User: The target is an acyl-CoA thioester hydrolase of the YbgC/YbaW family, from Prevotellaceae: MQPIFPLPMVVRDYECDIQGIVNNAVYQNYNEHCRSSFISSLGIEFAELHDRGMDVVVAQLNMRFKVPLRPGDKFEVRLALEKQGLRYVFHQDIVRLVDEKRAEKDPSYQKEVLSLRAQTDIVAIINGRLSDCPELNEKFGL
The starting design is a 79-residue minibinder: RSLAERYPSMEEISRQAQALIREVRELQRRGEAPRLTLRAPDAEVVVDLGSRSVSVSSSDPLYRRQLEFYKEMILEAFQ

Backbone model:
């Protein structure tokens, strides 16, 4: 599945542990920020849906950690979306962008780096029941 | 309609911006000072290696957010 919403970001020092790598929980924050930005770009406001009796919640989250991000690394959170039954499945990769200055100085520098691969399944709950949501299907083009 | 059809310029901006950063570093190494342009629908980046300046333009808030981020990366490439 081809990613469609590349959101560039930079690692901030306070997101890293004493070993100098990003805490594993922070990657979920990067992914969530990207999903929120994408959803907002489509004019979807979950607070309004909640007021109308619809809750949109995470049902499952899988993350596979590959190469750690470090302070000052620049990266993209990439997002693709499909529907599997009643689940809205977000596929997200976090890819470290090339630091060309480092690449010039260090022949061992790896230029193409997948840092994390994740899947987040979101569902709609209407009146306490797992339900299909035509409004979300339309907004997501599904 | 696929989501790729809804956001075709974001992927193009990402790809071209990364290529532009590489080209800036290479041209600096060769001592060349041309003017470089990234173009996508409703998105433009102009890099002047002679003056070491970068300008970005777009009326789309998503593209502008991307362009401002990549502008900073290009400016860092001059260092």
């Amino acid at each position: 599945m081809q990613p469609i919403f590349p959101l560039p970001m930079v690692v901030r020092d306070y997101e890293c542990d004493i070993q100098g790598i990003v805490n594993n929980a922070v990657y979920q924050n990067y992914n969530e920020h990207c999903r929120s930005s994408f959803i907002s770009s489509l004019g979807i406001e979950f607070a309004e849906l909640h007021d109308r009796g619809m809750d949109v919640v995470v049902a499952q989250l899988n993350m596979r950690f590959k190469v750690p991000l470090r302070p000052g690394d620049k990266f993209e959170v990439r997002l693709a979306l499909e529907k599997q039954g009643l689940r809205y499945v977000f596929h997200q990769d976090i890819v470290r962008l090339v630091d060309e200055k480092r690449a010039e100085k260090d022949p061992s520098y790896q230029k193409e780096v997948l840092s994390l691969r994740a899947q987040t399944d979101i569902v709609a709950i209407i009146n306490g029941r797992l339900s299909d949501c035509p409004e979300l299907n339309e907004k997501f083009g599904l | 309609r696929s989501l790729a059809e809804r956001y075709p310029s974001m992927e193009e901006i990402s790809r071209q911006a990364q290529a532009l950063i590489r080209e800036v570093r290479e041209l600096q190494r060769r001592g060349e000072a041309p003017r470089l342009t990234l173009r996508a629908p409703d998105a433009e980046v102009v890099v002047d290696l002679g003056s070491r300046s970068v300008s970005v333009s777009s009326s789309d808030p998503l593209y502008r957010r991307q362009l401002e981020f990549y502008k900073e990366m290009i400016l860092e490439a001059f260092q």
Where do they meet?

Model: Two binder helices lie across the target's strand from Ile4 to Val10 and neighboring Lys74 and Glu76. The first also reaches target helices bearing Phe38 and Leu42, and Glu100, Lys101 and Glu104. All structures and binding changes here are computed predictions, not observations.

User: With the starting design as the baseline, what do Tyr7Asp and Ser14Thr do?

Model: In the first helix, Tyr7 packs against target Ile4, Phe5, Phe38 and Leu42 and hydrogen-bonds to Ser41; Ser14 contacts target Pro6 and Glu76. The predicted effect is strongly negative, with no reliable pose. A charge probably suits that hydrophobic patch poorly, though the mutations aren't separated.

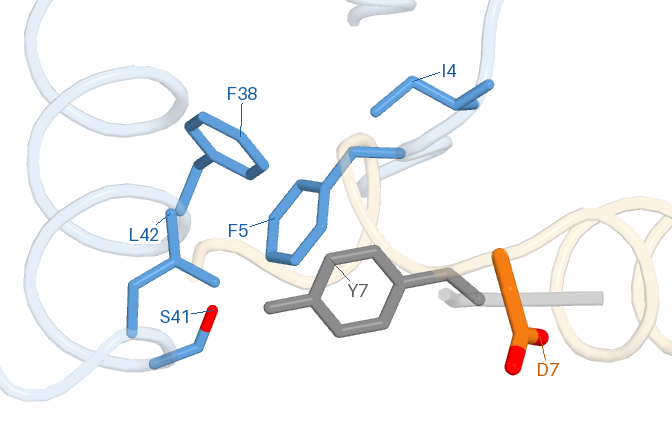
Tyr7Asp overlaid on the earlier pose near target Ile4, Phe5 and Phe38, with the old side chain gray, the new orange and target residues blue. Throughout, dashed lines are the polar contacts of just the one model drawn; the text counts only contacts that most of the models share.

User: What about Ala4Gln and Pro8Lys?

Model: Ala4 grazes target Ile4, and Pro8 has no stable contact. This design is superior by the score and becomes the baseline. Both new residues reach target Gln2, and Gln4 also packs against Ile4. The pose shifts, moving binder Tyr7 from target Phe38, Ser41 and Leu42 toward Pro3 and Pro6. Added contact may help, as may removing a helical proline.

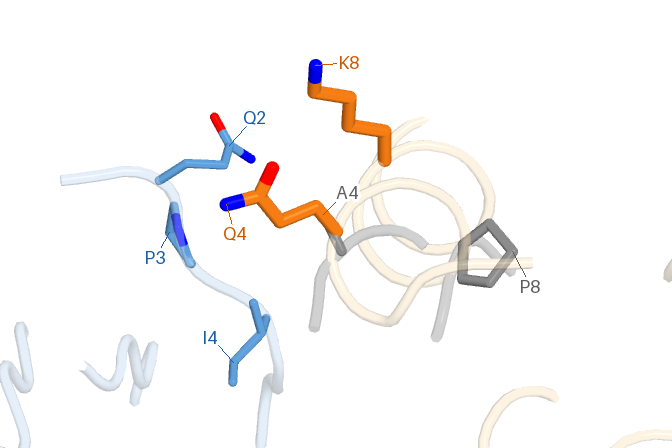
Ala4Gln and Pro8Lys beside target Gln2, Pro3 and Ile4.

User: And Leu27Ala with Arg64Ala?

Model: These sit one in each helix, neither steadily touching the target. The design is far inferior by the score. Binder Leu62 loses target Phe5, and binder Gln66 loses its hydrogen bond to target Glu76, suggesting an indirect effect.

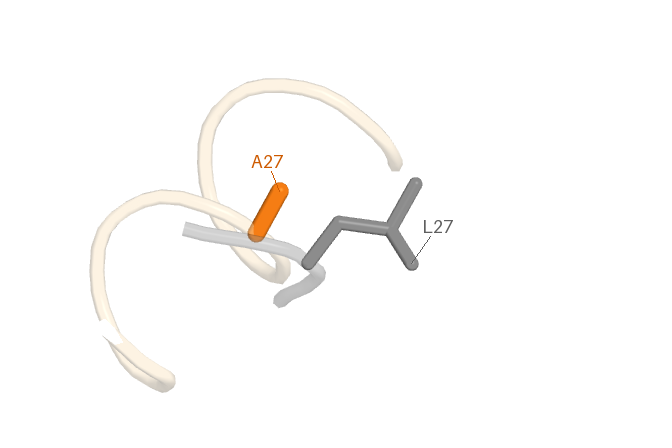
Leu27Ala, with no target residue close enough to draw.

User: Suppose Ser14Thr joins Leu27Ala and Arg64Ala.

Model: In the baseline, Ser14 also lacks a stable contact. The predicted effect is neutral, so the baseline stays. Binder Gln18 gains a hydrogen bond to target Glu100. Thr14 apparently offsets the alanines' cost, though it makes no lasting contact itself.

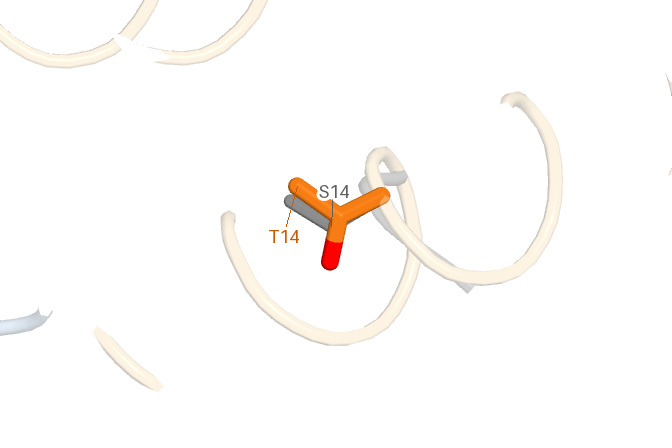
Ser14Thr, with no target residue within drawing range.

User: How do Lys8His, Arg25Gln and Gln66Met fare?

Model: Lys8 touches target Gln2, Arg25 lies against Lys101 and salt-bridges Glu104, and Gln66, in the second helix, contacts target Pro8 and Glu76. The predicted effect is large and negative. The pose shifts: His8 loses contact, Gln25 meets only target Glu100, and Met66 only Pro6 and Pro8. Losing the salt bridge and the hydrogen bond to target Glu76 plausibly contributes.

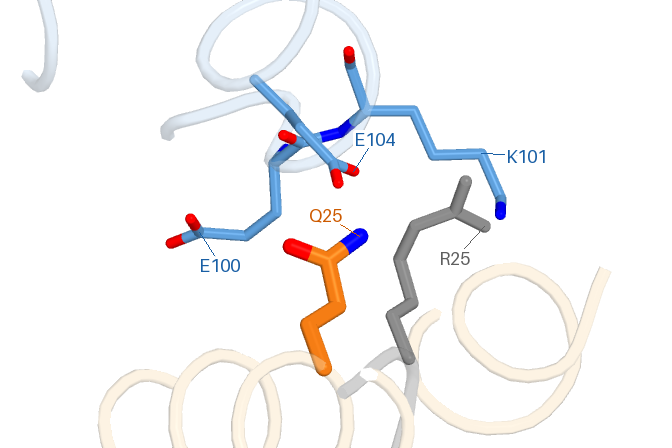
Arg25Gln near target Glu100, Lys101 and Glu104.

User: What happens with Lys8Arg and Glu76Leu?

Model: Lys8 rests on target Gln2, and the binder's Glu76 salt-bridges target Lys74. By the score this is much inferior, and no dependable pose emerges. Arginine keeps its position's charge, so I suspect leucine, which cannot pair with lysine.

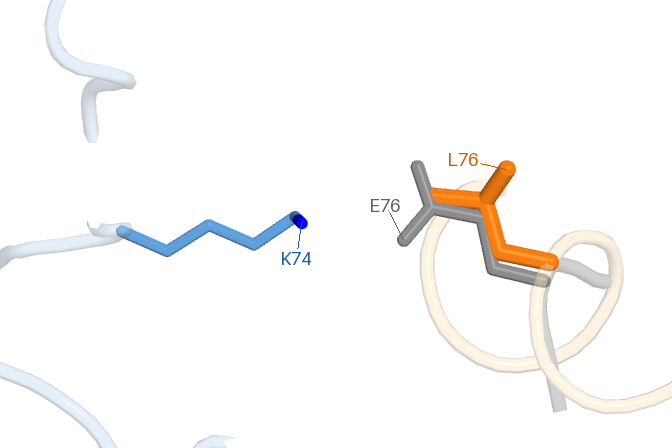
Glu76Leu overlaid on the earlier pose beside target Lys74.

User: Leu3Tyr and Gln18Arg?

Model: Leu3 packs against target Ile4 and Phe38, while Gln18 brushes Leu97. The predicted effect is strongly negative. Tyr3 touches target Leu42 instead, and Arg18 packs on Leu97 and salt-bridges Glu112 but nears the like-charged Arg78. Repulsion or disturbed packing could be responsible, as binder Tyr7 also loses target Ile4 and Pro6.

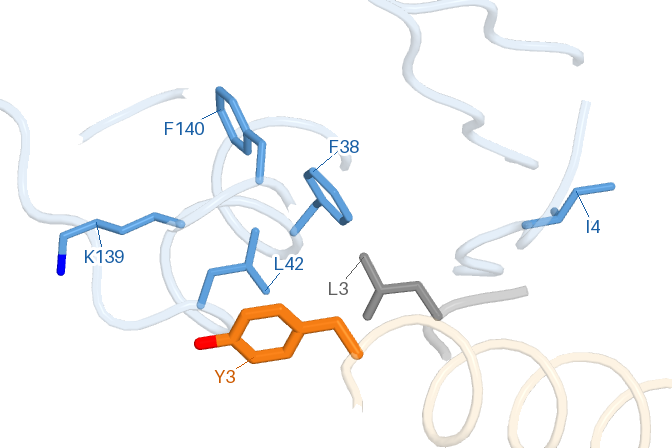
Leu3Tyr among target Ile4, Phe38 and Leu42.

User: What comes of Gln4Glu with Tyr7Ser?

Model: Gln4 contacts target Gln2 and Ile4, and Tyr7 covers Pro3 through Pro6. The score is essentially unchanged, and the baseline stands. Glu4 loses contact, but Ser7 hydrogen-bonds to target Ile4's backbone, and binder Met10 and Ser14 gain contacts. These may compensate, so a ring at position 7 seems dispensable.

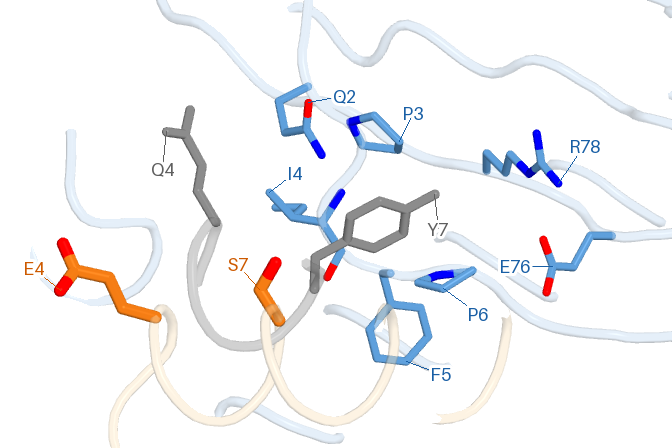
Tyr7Ser and Gln4Glu near target Gln2 through Pro6.

User: Take Gln4Arg, Gln18Glu and Gln66Met.

Model: Gln4 touches target Gln2 and Ile4, Gln18 skims Leu97, and Gln66 contacts Pro8 and hydrogen-bonds to target Glu76. The design is far inferior by the score, with its pose uncertain. Methionine cannot keep that bond, and Glu18 might repel target Glu100.

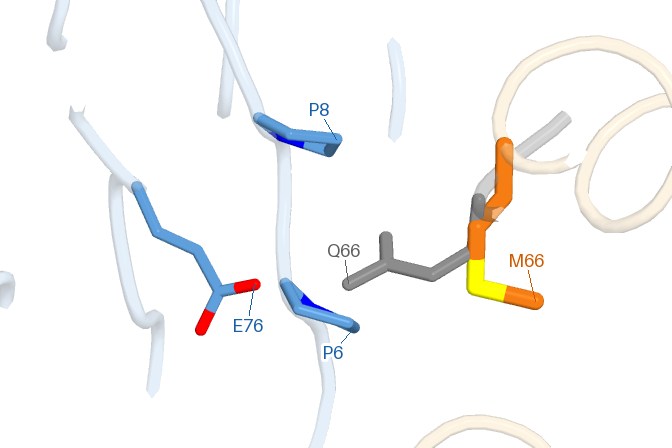
Gln66Met beside target Pro6, Pro8 and Glu76.

User: How about Lys8Gln, Arg22His and Phe69Gln?

Model: Lys8 meets target Gln2, Arg22 salt-bridges Glu100, and the second helix's Phe69 spans target Pro8, Met9, Val10, Lys74 and Leu97. A large negative effect is predicted, without a trustworthy pose. Glutamine probably cannot replace the ring's broad hydrophobic packing, and the salt bridge may be missed too.

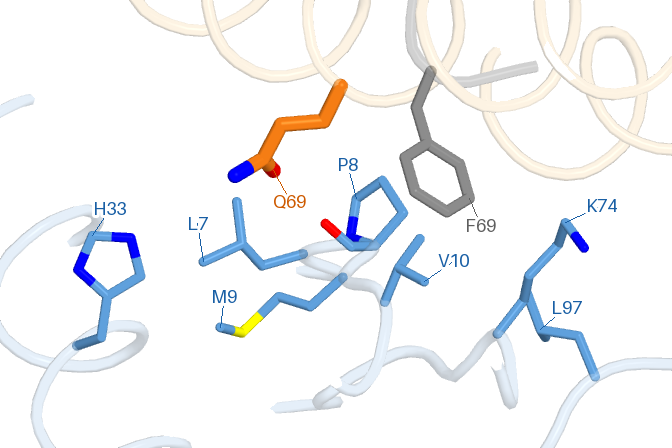
Phe69Gln near target Pro8, Met9, Val10 and Lys74.

User: And Leu3Phe, Gln66Lys and Glu76Ser?

Model: Leu3 sits on target Ile4 and Phe38, Gln66 bonds to target Glu76, and binder Glu76 pairs with target Lys74. This one is inferior by the score. Phe3 keeps both contacts and adds target Leu42, Lys66 salt-bridges target Glu76, and Ser76 loses contact. The broken pairing with Lys74 may outweigh those gains.

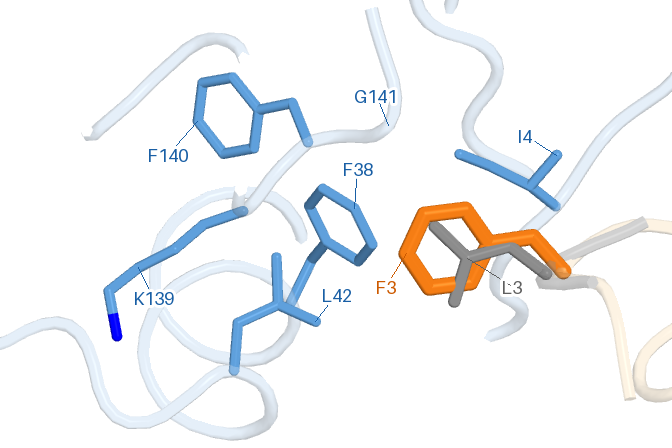
Leu3Phe among target Ile4, Phe38 and Leu42.

User: What do Ser14Thr, Leu27Ala and Tyr63Leu do together?

Model: None of the old residues steadily contacts the target. The predicted effect is positive, making this the baseline. The replacements make no stable contacts either, but binder Gln18 and Arg25 now engage target Glu100, and Arg25 moves away from the like-charged Lys101. The helices may settle more favorably, though no single mutation can be credited.

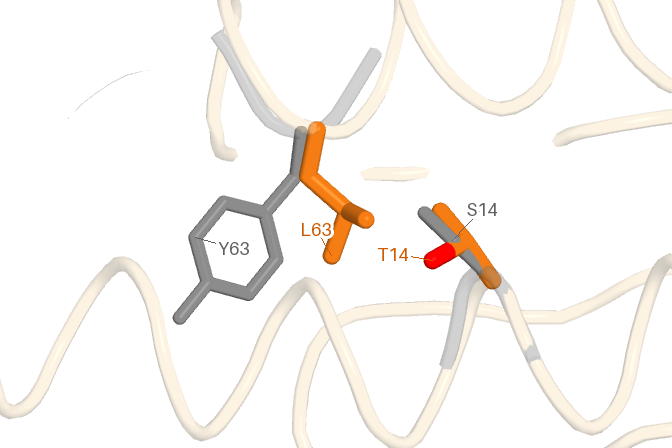
Ser14Thr and Tyr63Leu, with no target residue near enough to show.

User: What about Tyr7Trp and Gln66Leu?

Model: Tyr7 lies along target Pro3 through Pro6, and Gln66 packs against Pro6 and Pro8 while bonding to target Glu76. The predicted effect is strongly negative, leaving no credible pose. Tryptophan may be too bulky, and leucine cannot supply the hydrogen bond.

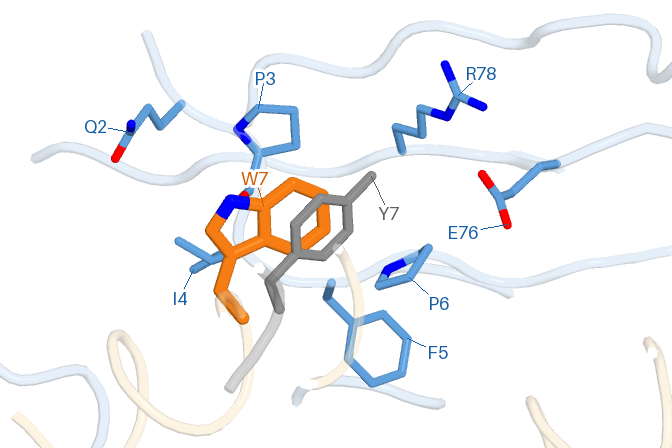
Tyr7Trp beside target Pro3, Ile4, Phe5 and Pro6.

User: Arg25Met, Phe69Asn and Met73Glu?

Model: Arg25 salt-bridges target Glu104, Phe69 covers Pro8 through Val10, and both Phe69 and Met73 pack against target Lys74. By the score the design is much inferior, and it has no reliable placement. Losing a charge pair and two hydrophobic side chains probably removes too much.

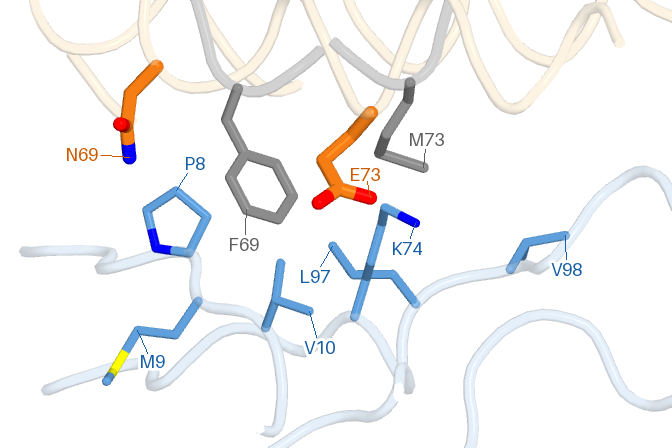
Phe69Asn and Met73Glu overlaid on the earlier pose near target Pro8, Val10 and Lys74.

User: How does Leu62Arg with Glu76Asp fare?

Model: In the second helix, Leu62 packs against target Phe5 and Glu76 pairs with target Lys74. The predicted effect is large and negative, with the pose unresolved. Arginine may suit the hydrophobic contact poorly, or aspartate may be too short for the salt bridge.

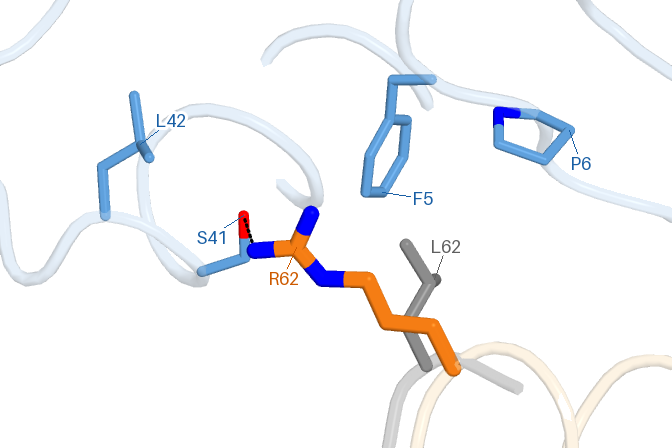
Leu62Arg near target Phe5, Pro6, Ser41 and Leu42.

User: And Arg22Asn with Arg29Lys?

Model: These first-helix arginines salt-bridge target Glu100 and Glu104, respectively. The result is inferior by the score. Lys29 keeps its bridge, but Asn22 only grazes target Glu100, and binder Arg25 stops packing there. The shorter, uncharged residue at 22 is the likelier cause.

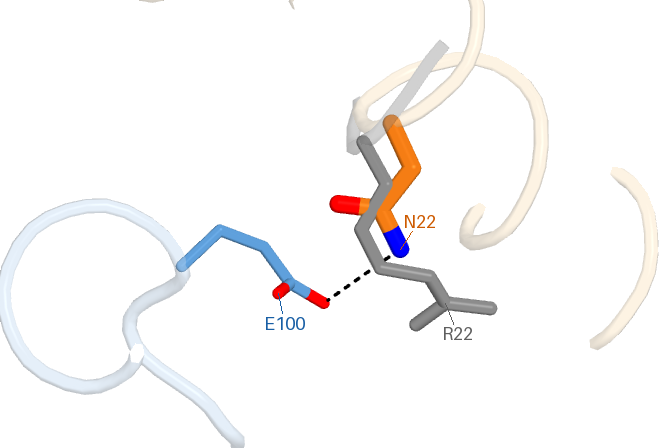
Arg22Asn beside target Glu100.

User: What happens with Leu3Glu, Gln18Asp and Arg25Met?

Model: Leu3 contacts target Ile4 and Phe38, Gln18 hydrogen-bonds to Glu100, and Arg25 pairs with Glu104. The predicted effect is strongly negative, and no convincing pose forms. Plausibly, Glu3 mismatches the hydrophobic patch while the other mutations weaken attraction to the target's glutamates.

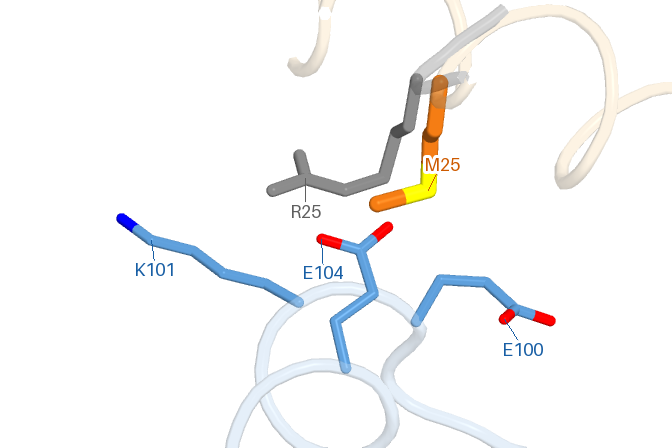
Arg25Met overlaid on the earlier pose near target Glu100, Lys101 and Glu104.

User: Leu3Lys, Arg65Gln and Glu76Leu?

Model: Leu3 packs against target Ile4 and Phe38, Arg65 touches Leu7 and hydrogen-bonds to Pro6's backbone, and binder Glu76 bridges to target Lys74. The design is far inferior by the score, lacking a dependable pose. A charge on the hydrophobic patch, shorter reach at 65 and the lost bridge could each contribute.

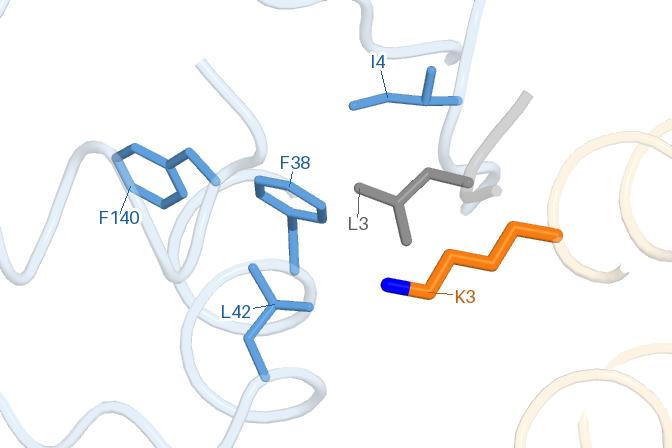
Leu3Lys overlaid on the earlier pose among target Ile4, Phe38 and Leu42.

User: Which design is best overall?

Model: The one carrying Ala4Gln, Pro8Lys, Ser14Thr, Leu27Ala and Tyr63Leu, far superior to the start by the score and with a confidently predicted interface: RSLQERYKSMEEITRQAQALIREVREAQRRGEAPRLTLRAPDAEVVVDLGSRSVSVSSSDPLLRRQLEFYKEMILEAFQ

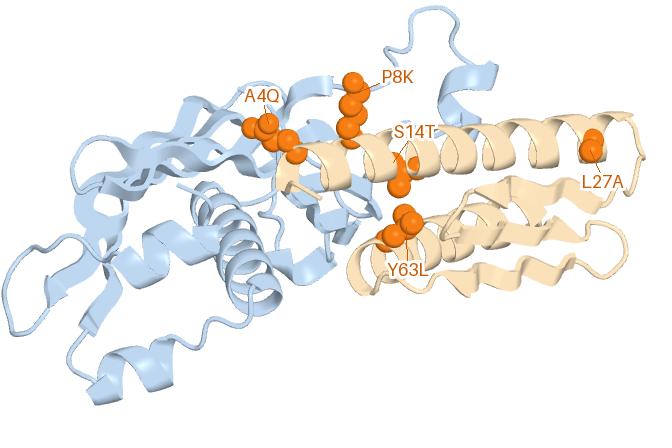
The whole final complex, with the target pale blue, the binder pale orange and side chains that differ from the start as orange spheres.

User: So what does this target want from a binder?

Model: The predictions favor hydrophobic side chains along the target's strand: binder Leu3 against Ile4 and Phe38, Leu62 against Phe5, and Phe69 over Pro8 through Val10, with Met73 beside it on target Lys74. Binder position 7 accepts tyrosine or, alongside Glu4, serine.

They also favor long polar partners: binder Arg22 and Gln18 for target Glu100, Arg25 and Arg29 for Glu104, Arg65 for Pro6's backbone, Gln66 for target Glu76, and binder Glu76 for Lys74.

They disfavor charges at binder positions 3, 7 and 62, polar replacements for Phe69, and loss of those salt bridges. Because mutations come in groups, each preference remains an inference.